The target was a carrier domain-containing protein from Streptomyces.

Target sequence: MTTHVDEARADLAAKVIRSLEVVLRKDLAEATAQTKLFEELGLDSTSVLELLMTLEDDHGIEIDPETLEPEHLETVGAVCAFIEASAGPGAAG

Starting nanobody, numbered sequentially along the chain: EVQLVESGGGLVQAGGSLRLSCAASGFISDNDVFGWYRQAPGKQRVVVASITYEGTPYYSNSVKGRFTISRDNAKNTVYLQMNSLKPEDTAVYYCAKLSVLGLLGLLDMNFYWGQGTQVTVSS

The two are predicted to dock like this:
């Protein structure tokens, strides 16, 4: 029942982590859903916009910045949850 | 209060060019990043280009080589030169400013938006 949702979330998390690696120019092999983007990875205002562009360009993930709140960028998992909520239930990667 | 006013949109044939301007007023800091976003009919608003205070640009793949973002810090104005326009570029274009401040584990993030300017590219 939840197996396909669990796989989709894990796949999304991998895409988010790969995009963060590109933007931050860092190897993030130890990153998890709980990894904190600002406090642990050093994301800033420049890298936020680069992250949004990289998600769209590399993975086809569109994010509406008008609905983006700081809580959505707290952790890798929070980003994933926000993307899923923004794209609606039918978004497939 | 931060205000962003876009201009320069219009109707243009495919292959043509337009230059968008965004005049910013109010408080602007070195940590602020300006960007151009667009919203095509039935789609979410997405970032097209951004530029740091120092002038470092970044572009989505869909516009690389065709669009150029620039800024004039003396005028607090950001520009988007759009060349080789395609019907797919048809959208409302928004200027935006992003401010991000993290203090003691508390993240504060604010987008400031202009009113938008319509760009229509006919084939």
């Amino acid at each position: 029942m939840t197996t396909h949702v669990d796989e989709a979330r894990a796949d999304l998390a991998a895409k988010v982590i790969r995009s963060l690696e590109v933007v931050l120019r860092k190897d993030l092999a130890e990153a998890t859903a709980q990894t904190k983007l600002f406090e642990e990875l050093g994301l800033d205002s420049t890298s936020v916009l680069e992250l949004l562009m990289t998600l769209e360009d590399d993975h086809g993930i569109e994010i509406d910045p008008e609905t983006l709140e700081p809580e959505h960028l707290e952790t890798v998992g929070a980003v994933c949850a926000f993307i899923e909520a923004s794209a609606g239930p039918g978004a497939a990667g | 209060e931060v205000q962003l006013v876009e201009s320069g949109g219009g109707l243009v044939q495919a292959g043509g060019s337009l230059r968008l301007s965004c005049a910013a007023s109010g408080f602007i800091s070195d940590n602020d990043v300006f960007g151009w976003y667009r919203q095509a009919p039935g789609k979410q608003r997405v970032v097209v280009a951004s530029i740091t205070y120092e002038g470092t640009p970044y572009y989505s793949n869909s516009v690389k080589g065709r669009f150029t973002i620039s800024r004039d810090n003396a005028k607090n104005t950001v520009y988007l030169q759009m060349n080789s326009l395609k019907p797919e570029d048809t959208a409302v274009y928004y200027c935006a400013k992003l401010s991000v401040l993290g203090l003691l584990g508390l993240l504060d993030m604010n987008f400031y938006w202009g009113q938008g300017t319509q760009v229509t590219v006919s084939s």

All structures here, and every gain, loss or tie, were computed rather than measured.

## Mutant 1: L98Q+L107D

The CDR3 substitutions L98Q+L107D made a far poorer predicted binder than the starting nanobody, the first template. The binder's Leu98 had rested against target Ser45, Val48 and Leu49, and its Leu107 against target Phe38 and Pro70. The mutant could not be placed reliably, plausibly because polar side chains suited these largely greasy patches badly.

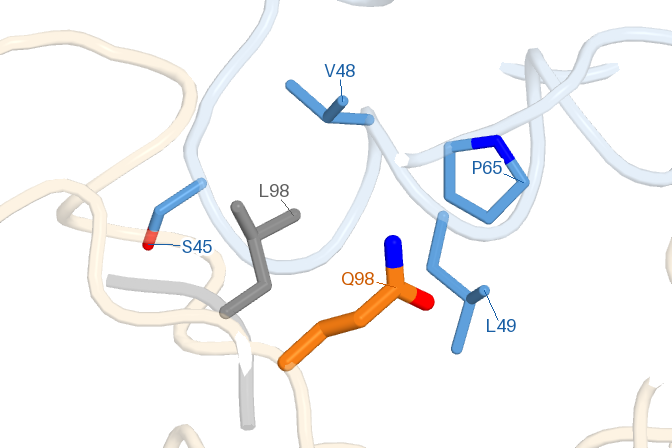
L98Q, with the old side chain in gray, the new one in orange, and target Ser45, Val48, Leu49 and Pro65 in blue. Throughout, dashed lines are the polar contacts of just the one model drawn; the text goes by what most predictions agree on, which may be fewer bonds.

## Mutant 2: V33Y+L107F

V33Y+L107F ranked lower than the template. In CDR1, Val33 had fitted against target Ser45, Thr46 and Leu49. Both substitutions put aromatic rings where smaller side chains already made contact, so crowding was a possible cause, though no dependable pose emerged to confirm it.

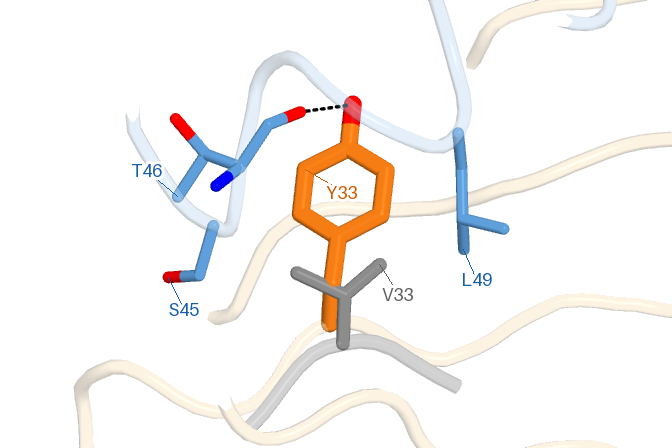
V33Y beside target Ser45, Thr46 and Leu49.

## Mutant 3: L98F+G102L

L98F+G102L was a far better predicted binder and became the template. Phe98 kept leucine's target partners, Ser45, Val48 and Leu49, while Leu102 reached target Glu39, where glycine had made no lasting contact. The binder's Asn31 also gained a hydrogen bond to target Ser45, although its Ser50 and Phe111 lost touch with target Leu49. The extra nonpolar surface probably helped, but neither substitution was tested alone.

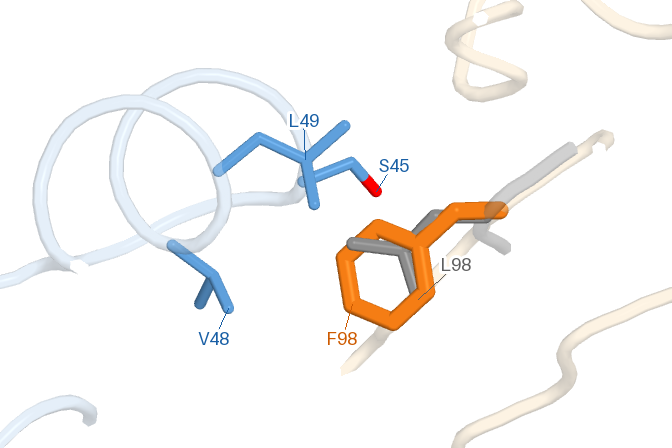
L98F with target Ser45, Val48 and Leu49.

## Mutant 4: F98Y+S99K+V100S

With F98Y+S99K+V100S, the design ranked far lower. The binder's Val100 had lain against target Phe38 and Ser45, hydrogen-bonding to the latter through its backbone, whereas its Ser99 only grazed the target. The mutant had no trustworthy pose. Hydroxyl groups at 98 and 100 may have been costly to bury, since they must shed water and find new partners.

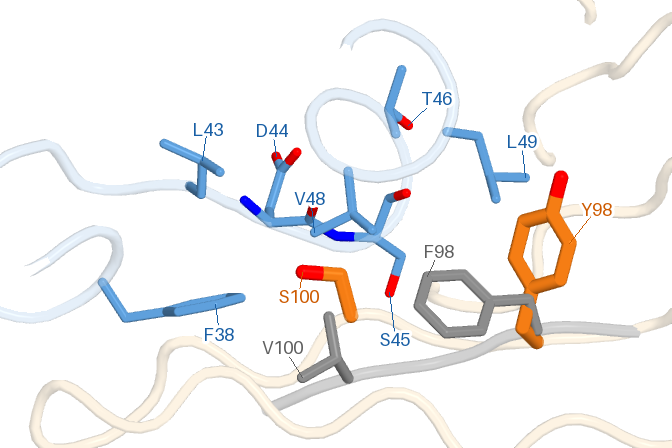
F98Y+V100S laid onto the template's pose, near target Phe38, Ser45, Val48 and Leu49.

## Mutant 5: N31Y+L107I+F111V

N31Y+L107I+F111V gave a poorer predicted binder. Tyr31 preserved the backbone hydrogen bond to target Ser45 but lost the one from asparagine's side chain. Ile107 kept target Phe38, Pro70 and Leu73 and added Glu74, while Val111 fell short of target Pro65. These modest changes did not single out a cause.

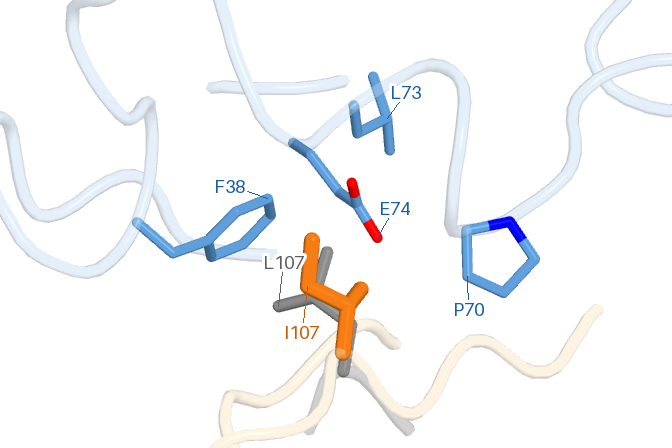
L107I among target Phe38, Pro70, Leu73 and Glu74.

## Mutant 6: Y58H+S99R+L101V

Y58H+S99R+L101V ranked higher, and all three substitutions entered the template. In CDR2, Tyr58 had leaned on target Thr46 and Glu50; His58 gave up the threonine but hydrogen-bonded to the glutamate. Arg99 only brushed target Ser45, Val101 made no stable contact, and the binder's Asn31 lost its side-chain hydrogen bond. The histidine bond was a plausible contributor, as was arginine's positive charge near an acidic target.

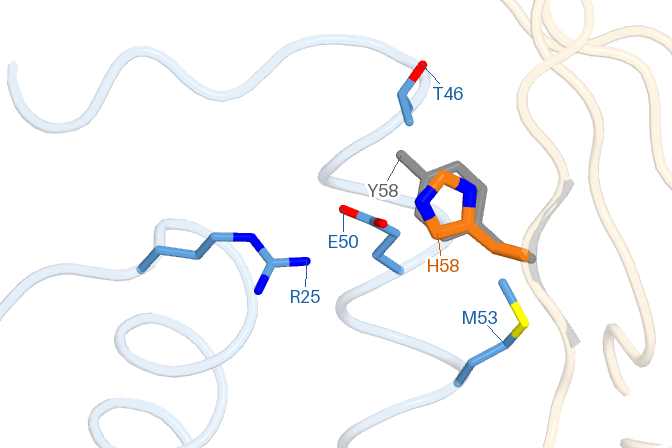
Y58H with target Arg25, Thr46, Glu50 and Met53.

## Mutant 7: R99I+L102K+L107N

R99I+L102K+L107N was a much poorer predicted binder. Lys102 exchanged packing against target Glu39 for a hydrogen bond to the backbone of target Leu43. Asn107 still met target Phe38 and bonded to Glu39, but let go of Pro70. Position 99 stayed peripheral. The new polar bonds apparently could not make up for removing two leucines.

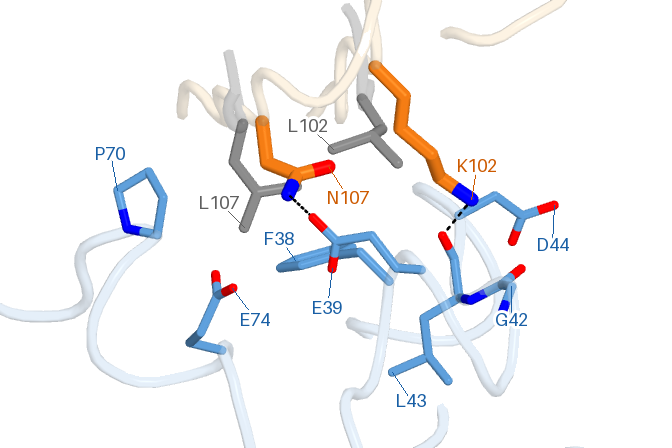
L102K+L107N near target Phe38, Glu39, Leu43 and Pro70.

## Mutant 8: P57I+L104G

P57I+L104G ranked about level with the template and was not kept. Neither position held a steady target contact before or after. The binder's Asn31 lost its backbone hydrogen bond to target Ser45, suggesting that this bond was dispensable.

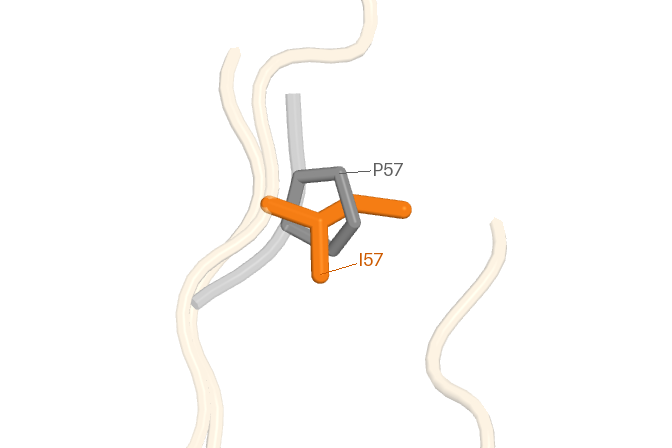
P57I, with no target residue near enough to draw.

## Mutant 9: F98L+L103E+F111Y

F98L+L103E+F111Y ranked much lower. Leu98 still touched target Val48 and Leu49, but both it and the binder's Val100 stopped packing against target Ser45. Tyr111 merely skimmed target Pro65, and Glu103 found no partner. The result fitted a preference for phenylalanine at 98 without isolating it.

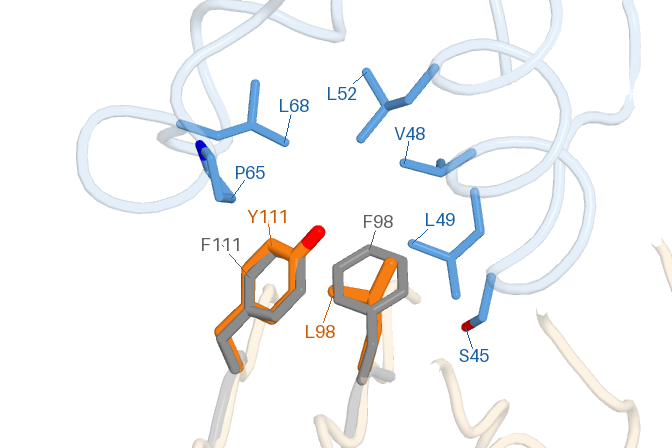
F98L+F111Y with target Ser45, Val48, Leu49 and Pro65.

## Mutant 10: V33N+S50F+V100Q

V33N+S50F+V100Q produced a far poorer predicted binder, whose position on the target was uncertain. Amides replaced the valines that had covered target Phe38, Ser45, Thr46 and Leu49, and a ring replaced the small serine beside target Leu49 and Met53. Lost hydrophobic contact, crowding or both could have been responsible.

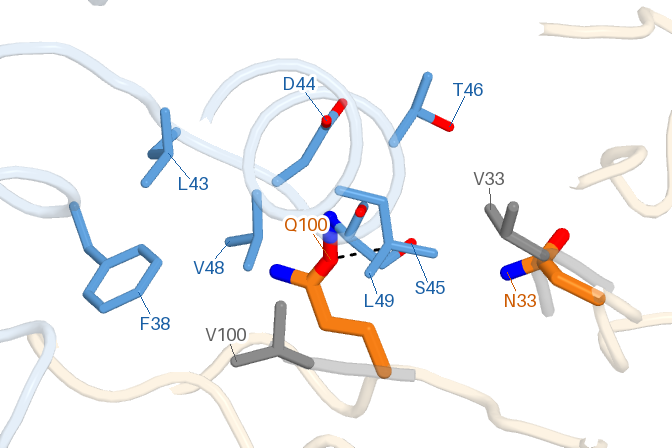
V33N+V100Q near target Phe38, Ser45, Thr46 and Leu49.

## Mutant 11: S50Y+G105E+F111R

The S50Y+G105E+F111R mutant ranked far lower. Arg111 traded packing against target Pro65 for a salt bridge with target Glu69 and hydrogen bonds to the target backbone at Pro65, Glu66 and Leu68. Tyr50 spread over target Thr46, Leu49 and Met53, and Glu105 hardly reached target Glu39. However, the binder's His58 lost target Glu50, and its Asn31 lost target Ser45. The larger side chains may have won their contacts by disturbing the existing fit.

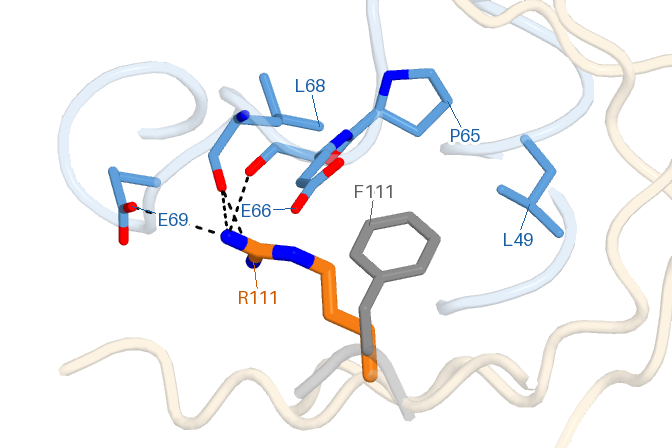
F111R with target Pro65, Glu66, Leu68 and Glu69.

## Mutant 12: H58D+F98E+G105N

H58D+F98E+G105N made a much poorer predicted binder. Asp58 replaced the hydrogen bond to target Glu50 with a nearby like charge. Glu98 kept phenylalanine's neighbors, which put a carboxylate against target Val48 and Leu49, while Asn105 remained marginal. Both repulsion and charge burial were likely penalties.

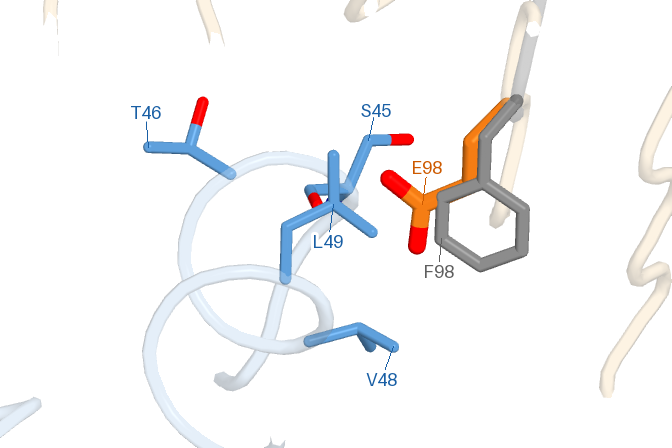
F98E beside target Ser45, Thr46, Val48 and Leu49.

## Mutant 13: F98E+L102N

F98E+L102N also ranked far lower. Glu98 again sat on target Val48 and Leu49, now without Ser45, and Asn102 shifted from target Glu39 to Phe38. With the binder's His58 intact this time, the case against a charge at 98 grew, although losing its Leu102 could have contributed.

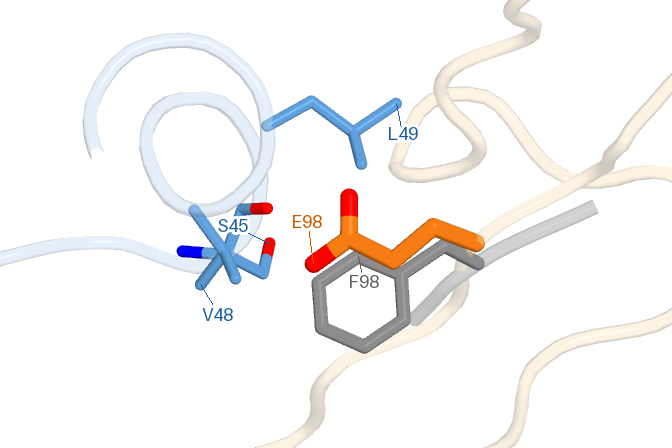
F98E with target Ser45, Val48 and Leu49.

## Mutant 14: V33Q+Y59N

V33Q+Y59N was a far poorer predicted binder. Gln33 hydrogen-bonded to the backbone of target Ser45 and Thr46, but the binder's Asn31, Thr52 and Phe98 all lost contacts with that same pair. Position 59 stayed at the fringe of target Met53 and Asp57. The longer, polar glutamine seemed to unsettle a site that compact valine had filled well.

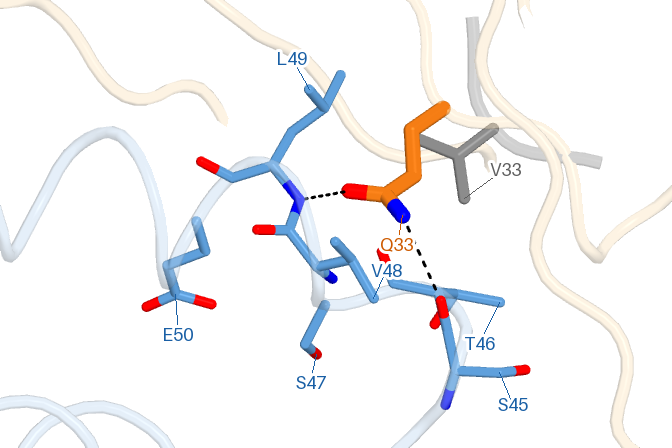
V33Q near target Ser45, Thr46 and Leu49.

## Mutant 15: N31S+S50E+G105E

N31S+S50E+G105E ranked lower than the template. Glu50 of the binder pressed against target Leu49 and Met53 but approached the target's own Glu50, which lost its hydrogen bond to binder His58. Ser31 kept the backbone bond to target Ser45, and Glu105 had no regular partner. Repulsion between the neighboring glutamates offered the simplest explanation.

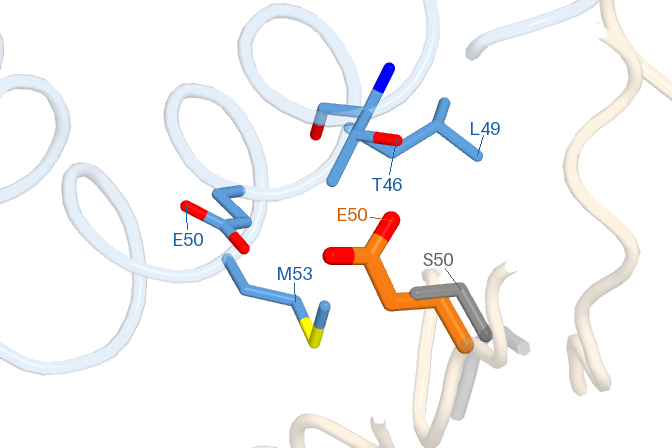
S50E among target Thr46, Leu49, Glu50 and Met53.

## Mutant 16: D30R+T52N+F111I

D30R+T52N+F111I was a better predicted binder and took over as the template. Arg30, like the aspartate before it, made no persistent contact; Asn52 loosened from target Thr46, and Ile111 left target Pro65. Meanwhile, the binder's Arg45 picked up that proline, and its Ser50 settled against target Leu49. The contacts did not clearly explain the gain, though reversing the charge at 30 may have suited the acidic target from a distance.

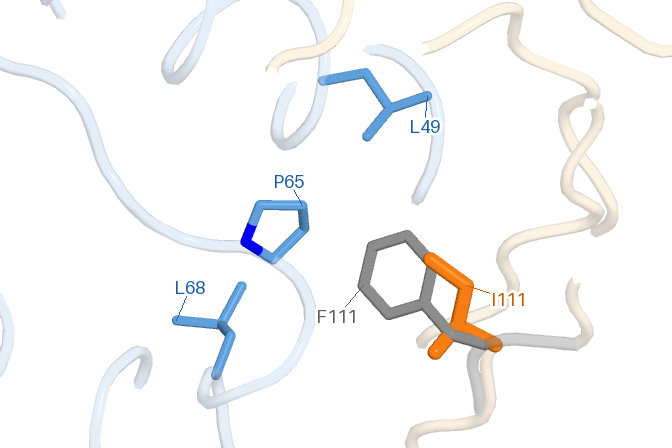
F111I with target Leu49, Pro65 and Leu68.

## Mutant 17: N31D+Y53L

N31D+Y53L left the ranking essentially unchanged, and the template stayed. Asp31 retained the hydrogen bond to target Ser45, which ran through the binder's backbone and needed no particular side chain. Position 53 engaged the target neither before nor after, and the binder's Arg45 lost its contact with target Pro65.

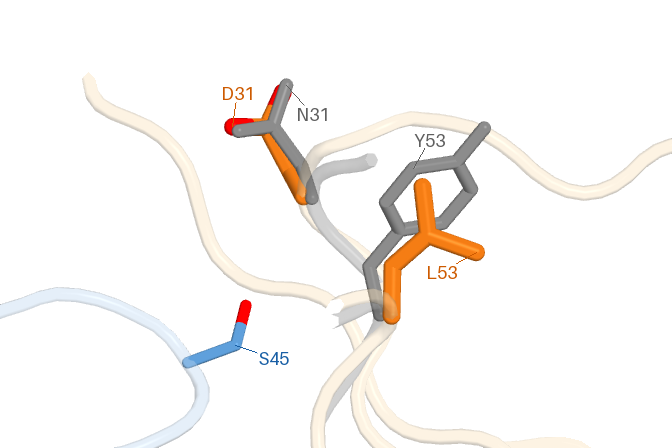
N31D+Y53L with target Ser45.

## The overall best design

Mutant 16 ranked highest and was a far better predicted binder than the starting nanobody. It carried D30R+T52N+Y58H+L98F+S99R+L101V+G102L+F111I, and its modelled interface was confident.

Final sequence: EVQLVESGGGLVQAGGSLRLSCAASGFISRNDVFGWYRQAPGKQRVVVASINYEGTPHYSNSVKGRFTISRDNAKNTVYLQMNSLKPEDTAVYYCAKFRVVLLLGLLDMNIYWGQGTQVTVSS

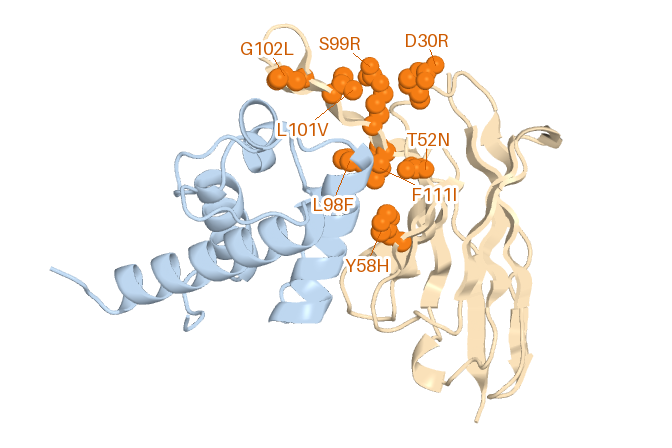
The final complex, with the target in pale blue, the binder in pale orange and side chains changed from the start as orange spheres.

## What the predictions favored

The predictions favored a hydrophobic CDR3: Phe98 on target Ser45, Val48 and Leu49; Val100 on target Phe38 and Ser45; Leu102 on target Glu39; and Leu107 on target Phe38, Pro70 and Leu73. In the other loops, they favored compact Val33, small Ser50, and a hydrogen-bond donor such as histidine at 58, facing target Glu50. Because substitutions always came in groups, these individual preferences remained inferences.

Other parts of the interface were never varied. The binder's Met109 covered target Leu68 to Pro70, while framework Tyr37, Arg45 and Trp113 gathered around target Pro65, with the arginine forming a salt bridge to target Glu66.

The changes to avoid were polar or charged side chains at binder positions 33, 98, 100, 102 and 107, large rings at 33 or 50, and acids at 50 or 58. Added positive charge accompanied gains when it sat at the periphery, at 30 and 99. Within the interface, the predictions favored keeping the nonpolar packing over trading it for new hydrogen bonds or salt bridges.